# Interface mutations in a nanobody designed against a cyanobacterial protein

The target was a glycosyltransferase subfamily 4-like N-terminal domain-containing protein from Cyanophyceae.

Target sequence: MNWDNNSIVIHSNFPFHVEDWAYPSLKKGIGGSEEAIIYLSQELVRLGYQVTVFNKCGDMEGEYNRVVYKSVDKFNPQDNFNIFIFHRAWTQPMQMKVKAKKLRFGYTTTLNYFRQ

Starting nanobody (VHH), numbered sequentially along the chain: QVQLQESGGGLVQAGGSLRLSCAVSGIPASTTITYWYRQAPGKQRELVAIIFSVGYPVYADSAKGRFTISRDNTKNTVYLQMDNLKPEDTAVYYCNAYKRRSEYWGQGTQVTVSS

All structures and changes in binding described here were predicted by computation, not measured.

## CDR2 and CDR3 along the target's Val72–Gln78 segment

Round 1 mutated binder Tyr56 to Ile and Tyr98 to Phe, giving a large predicted loss against the starting design, which remained the reference. Tyr56 had rested on target Pro77 and Gln78 and hydrogen-bonded to the Lys97 backbone, while Tyr98 lay against target Lys56, Val72 and Asp73. The variant could not be placed reliably, and the loss could not be assigned to either mutation.

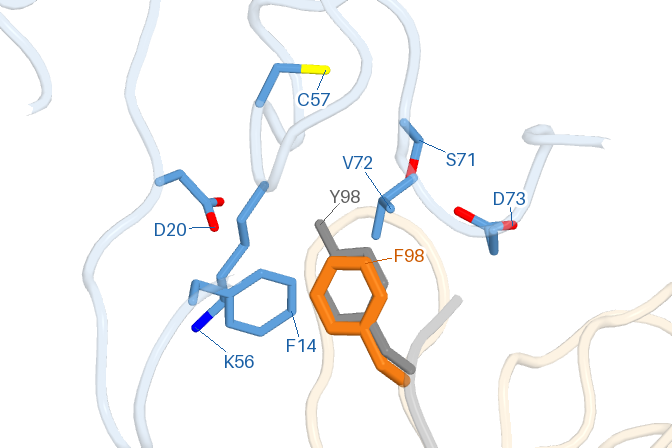
Binder Tyr98 to Phe near target Lys56, Val72 and Asp73, with the old side chain gray, the new one orange and target residues blue. In every panel, a dashed line is a polar contact in that particular model; the description keeps to bonds found in a majority of the models.

In round 2, binder Phe52 to Ala alone made the modelled interaction much weaker. The ring had nestled against target Phe75, Pro77 and Met96. No dependable complex emerged, but a methyl group was probably too small to cover this hydrophobic patch.

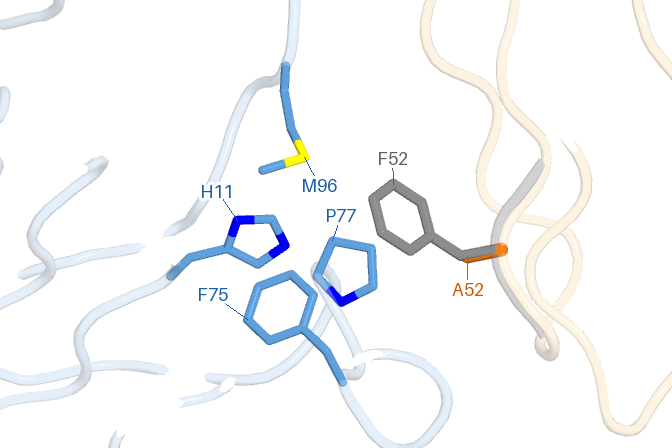
Binder Phe52 to Ala, overlaid on the reference pose, with target His11, Phe75, Pro77 and Met96.

Round 3 combined binder Phe52 to Met with Tyr98 to Arg, and predicted affinity fell sharply. Two packed aromatic rings gave way to flexible chains, and arginine may have brought a positive charge close to target Lys56. With the binding mode uncertain, either change could have been responsible.

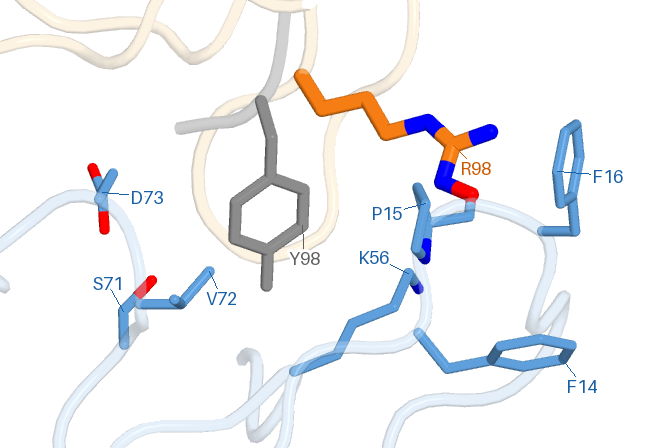
Binder Tyr98 to Arg near target Phe14, Lys56, Val72 and Asp73.

Binder Phe52 to Tyr and Arg100 to Ser, in round 4, produced a predicted gain and became the reference. Tyr52 kept the packing on target Phe75, Pro77 and Met96 and added a hydrogen bond to His11, suggesting that the patch suited a ring with a polar tip. Ser100 gave up the arginine's salt bridge to target Glu61 and its Gly58 contacts, but retained the backbone hydrogen bond to Asp73 and removed a like charge near Lys74. Binder Tyr98 also gained hydrogen bonds to target Asp20 and the Gly58 backbone. The two mutations' contributions were not separated.

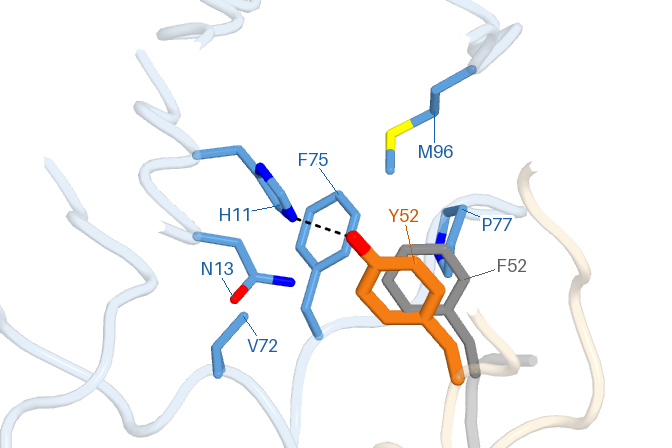
Binder Phe52 to Tyr among target His11, Phe75, Pro77 and Met96.

## CDR2 against the loops carrying target Pro77 and Met96

Round 5 changed binder Tyr56 to Leu and Val58 to Ile, a pair predicted to be harmless but not adopted. Leu56 touched target Pro77 and Met96, without the former Gln78 contact or Lys97 hydrogen bond. Ile58 kept target Met96 and exchanged Met94 for Trp90, Gln92 and Gln95. Nearby binder residues gained contacts, while framework Tyr37 and Arg45 left target Phe16, so the changes may have cancelled out.

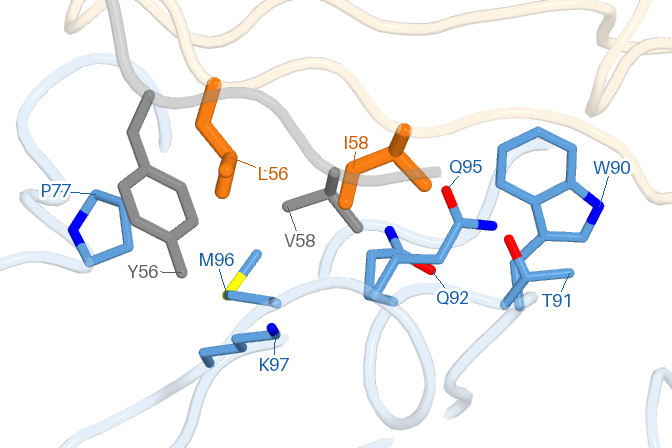
Binder Val58 to Ile and Tyr56 to Leu with target Pro77, Trp90, Gln92, Gln95 and Met96.

In round 6, binder Val54 to Asn and Val58 to Trp were predicted to diminish binding. Asn54 replaced packing on target Asn76 with hydrogen bonds to Asn76 and Gln78, and Trp58 added one to the target's Gln95 backbone. However, binder Ile50 and Ala60 lost target Met94, and binder Tyr37 lost target Phe16. The bulky indole may have displaced packing worth more than the new polar contacts.

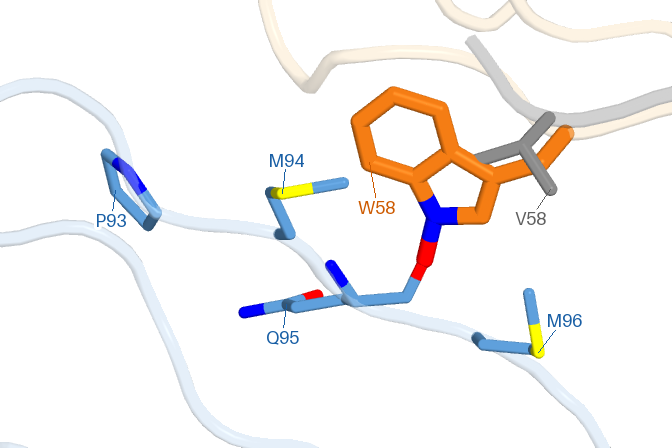
Binder Val58 to Trp beside target Pro93, Met94, Gln95 and Met96.

## CDR1 and CDR2 from target Pro15 to Lys97

Round 7 introduced binder Tyr35 to Trp and Tyr59 to Leu; the modelled interaction grew stronger, and both entered the reference. Tyr35 had hydrogen-bonded to target Asn13, whereas Trp35 lay against Pro15. Leu59 only grazed the target, losing the tyrosine's backbone hydrogen bond to Gln95. Binder Lys64 and Tyr98 also lost hydrogen bonds, to target Gln95 and Asp20 respectively. Aromatic rings pack well on proline, which might have outweighed these losses, but neither mutation was tested alone.

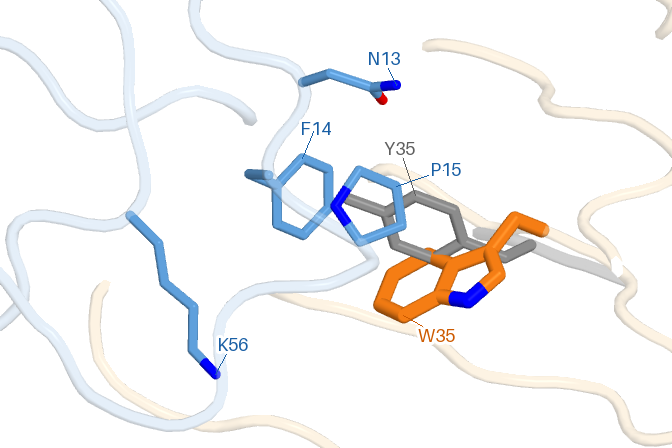
Binder Tyr35 to Trp near target Asn13, Phe14 and Pro15.

Binder Tyr56 to Phe, in round 8, left predicted affinity about the same and was not retained. The ring still met target Pro77 and Gln78, and binder Leu47 gained a contact with target Pro15. The lost hydrogen bond to the target's Lys97 backbone appeared dispensable in this background.

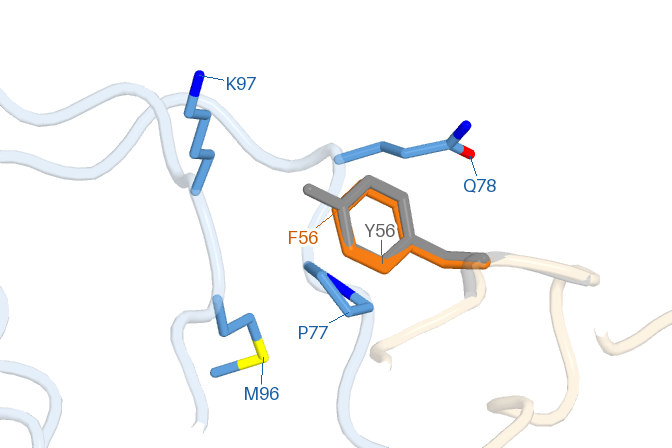
Binder Tyr56 to Phe with target Pro77, Gln78 and Lys97.

Round 9 paired binder Tyr52 to Leu with Val58 to Glu and was predicted to be very harmful. The model found no convincing arrangement of the two proteins. Leucine lacked the ring and the hydroxyl that had reached target His11, while glutamate put a charge where valine had met target Met94 and Met96. Either was a plausible cause.

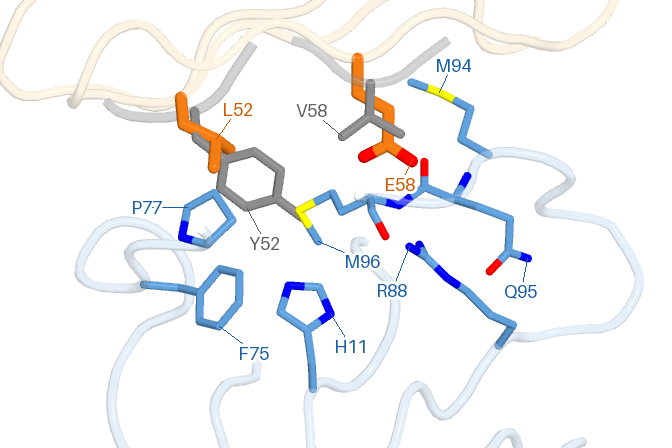
Binder Tyr52 to Leu and Val58 to Glu near target His11, Phe75, Met94 and Met96.

## The surface around target Asp59, Asp73 and Asn76

In round 10, binder Val54 to Leu and Arg101 to Lys caused a large predicted loss. Leu54 still touched target Asn76, and Lys101 preserved both the packing on target Gly58 and Asp59 and the Asp59 salt bridge. The contacts did not explain the result.

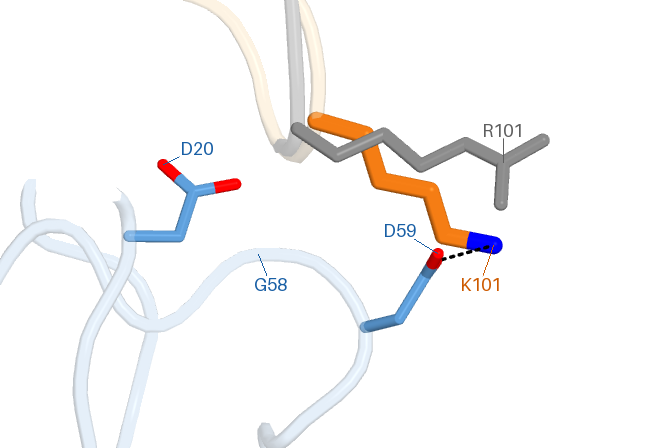
Binder Arg101 to Lys near target Asp20, Gly58 and Asp59.

Round 11 tested binder Ile33 to Leu, which was predicted to boost binding and was carried forward. Isoleucine had contacted only target Asp73, whereas leucine also reached Phe14 and Val72, although binder Leu47 lost target Phe16. Because the two side chains are isomers, the gain probably came from shape: branching farther from the backbone seemed to fit this hydrophobic surface better.

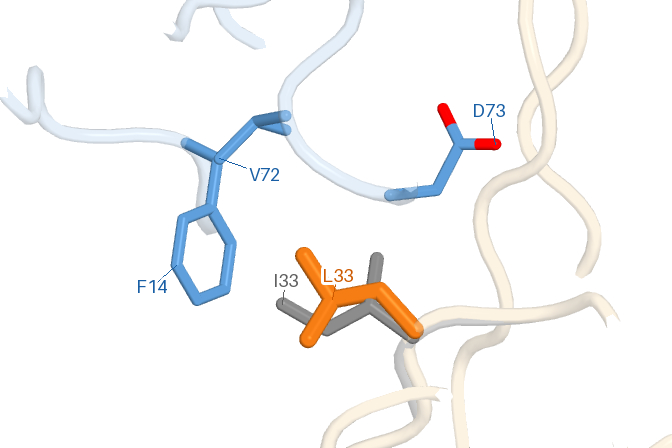
Binder Ile33 to Leu with target Phe14, Val72 and Asp73.

With binder Ser53 to Ala and Tyr56 to Phe in round 12, the modelled interaction was essentially unchanged, and the reference stood. Hydrogen bonds to the backbones of target Asp73 and Lys97 disappeared. Ala53 scarcely reached the target, while Phe56 stayed on target Pro77 and Gln78. Neither bond appeared essential in this combination.

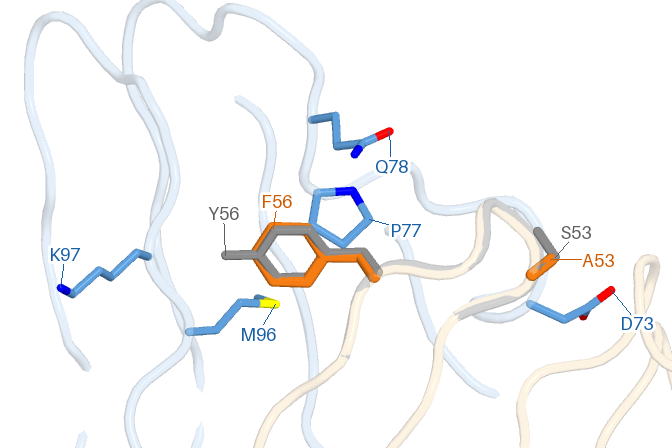
Binder Tyr56 to Phe and Ser53 to Ala near target Asp73, Pro77, Gln78 and Lys97.

## The patch around target Phe14, Pro77 and Trp90

Round 13 mutated binder Thr31 to Lys and Ile50 to Phe, and predicted affinity fell steeply. Position 31 made only glancing contact with target Asp73 before and after. Ile50 had fitted against target Phe14, Trp90 and Met94, but Phe50 lost Phe14, and new contacts from binder Leu59, Asp61 and Lys64 to target Gln95 did not compensate. A poor fit of the larger, rigid ring was plausible, though an effect of the lysine could not be excluded.

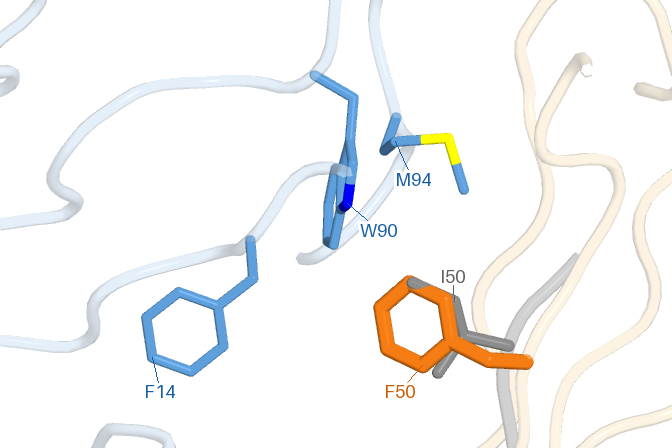
Binder Ile50 to Phe among target Phe14, Trp90 and Met94.

Binder Leu33 to Asp and Tyr52 to Ala, in round 14, greatly weakened the modelled interaction. No reliable placement was obtained. Alanine again removed the ring facing target Phe75, Pro77 and Met96, a change predicted to be harmful by itself in round 2. Aspartate may have added a penalty by placing a negative charge beside the target's nonpolar Phe14 and Val72 and its acidic Asp73.

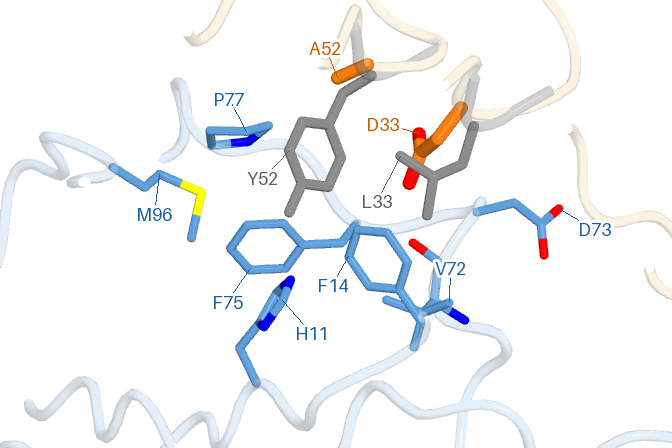
Binder Tyr52 to Ala and Leu33 to Asp, overlaid on the reference pose, with target His11, Phe14, Asp73 and Phe75.

Round 15 combined binder Tyr52 to Phe with Ser100 to Pro, giving a large predicted loss and an uncertain binding mode. Phenylalanine could not hydrogen-bond to target His11, although the starting design had accommodated it. Ser100 had made backbone hydrogen bonds to target Ser71 and Asp73. Proline lacks an amide hydrogen and constrains the backbone, so it may have disrupted these, but its effect was not isolated.

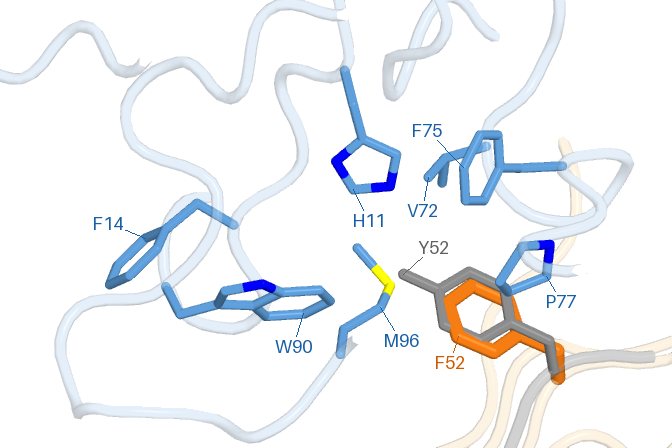
Binder Tyr52 to Phe near target His11, Phe14, Phe75, Pro77 and Met96.

In round 16, binder Tyr52 to Trp and Val54 to Leu were predicted to diminish binding severely. The complex was too uncertain for new contacts to be read. Tryptophan may have been too large for the space bounded by target His11, Phe14, Phe75, Pro77 and Met96. However, Leu54, replacing the valine on target Asn76, had also featured in the predicted loss of round 10.

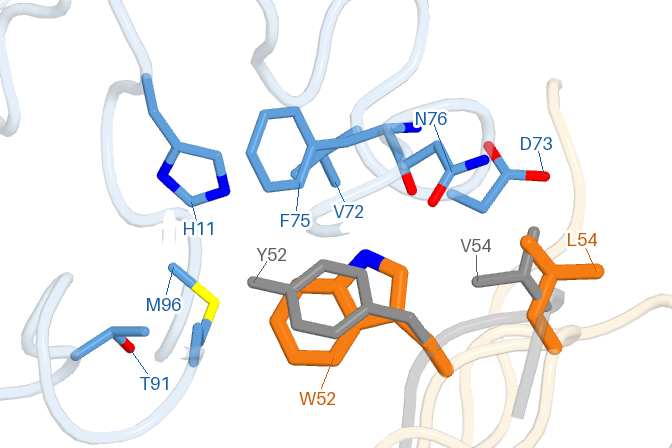
Binder Tyr52 to Trp and Val54 to Leu with target His11, Phe75, Asn76 and Met96.

Round 17 applied binder Tyr56 to Phe alone to the Leu33-containing reference; predicted affinity fell, and Tyr56 was kept. As before, the ring remained on target Pro77 and Gln78 without the Lys97 hydrogen bond. This time binder Leu33, Trp35 and Ile50 all lost target Phe14, while binder Ala60 gained target Gln92. Given the neutral outcomes of rounds 8 and 12, this wider rearrangement was a likelier explanation than the missing bond alone.

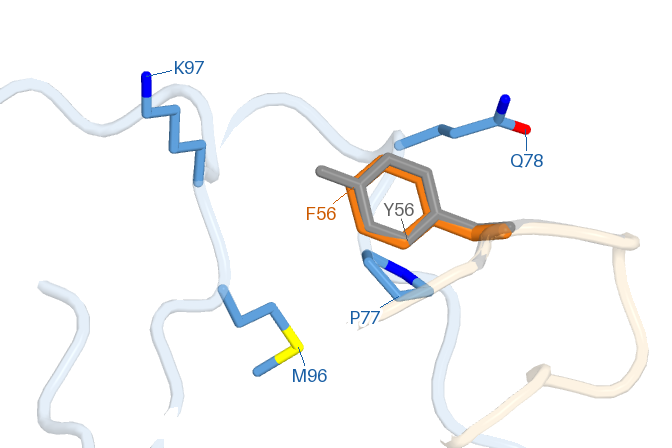
Binder Tyr56 to Phe beside target Pro77, Gln78, Met96 and Lys97.

## The whole interface

The best design was the reference established in round 11. It carried Ile33 to Leu, Tyr35 to Trp, Phe52 to Tyr, Tyr59 to Leu and Arg100 to Ser, and showed a large predicted gain over the start, with a confidently modelled interface.

Final sequence: QVQLQESGGGLVQAGGSLRLSCAVSGIPASTTLTWWYRQAPGKQRELVAIIYSVGYPVLADSAKGRFTISRDNTKNTVYLQMDNLKPEDTAVYYCNAYKSRSEYWGQGTQVTVSS

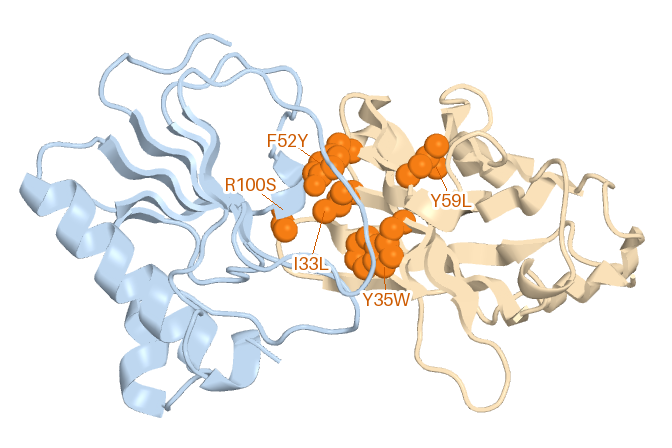
The final complex, with the target pale blue, the binder pale orange and side chains that differ from the start shown as orange spheres.

The predictions favored closely fitted nonpolar packing, most clearly an aromatic ring at binder position 52 against target Phe75, Pro77 and Met96, where tyrosine also reached His11. Around target Phe14, they favored leucine at binder position 33, the only mutation predicted to be helpful on its own, alongside Trp35 and Ile50. The best design also placed a compact hydrophobic residue at binder position 58 against target Met94 and Met96, and tyrosine at 56, where the hydroxyl mattered inconsistently. In CDR3, it held an aromatic Tyr98, a small Ser100 with its backbone free to hydrogen-bond, and salt bridges from Arg101 and Glu103 to target Asp59 and Lys56 respectively.

The predictions argued most directly against trimming binder position 52 to alanine. On evidence from paired mutations only, they also disfavored Met, Leu or Trp at 52, acidic residues at 33 or 58, large rings at 50 or 58, Leu at 54, Arg at 98 and Pro at 100. Overall, they appeared to reward the fit against the target's hydrophobic residues more than additional hydrogen bonds.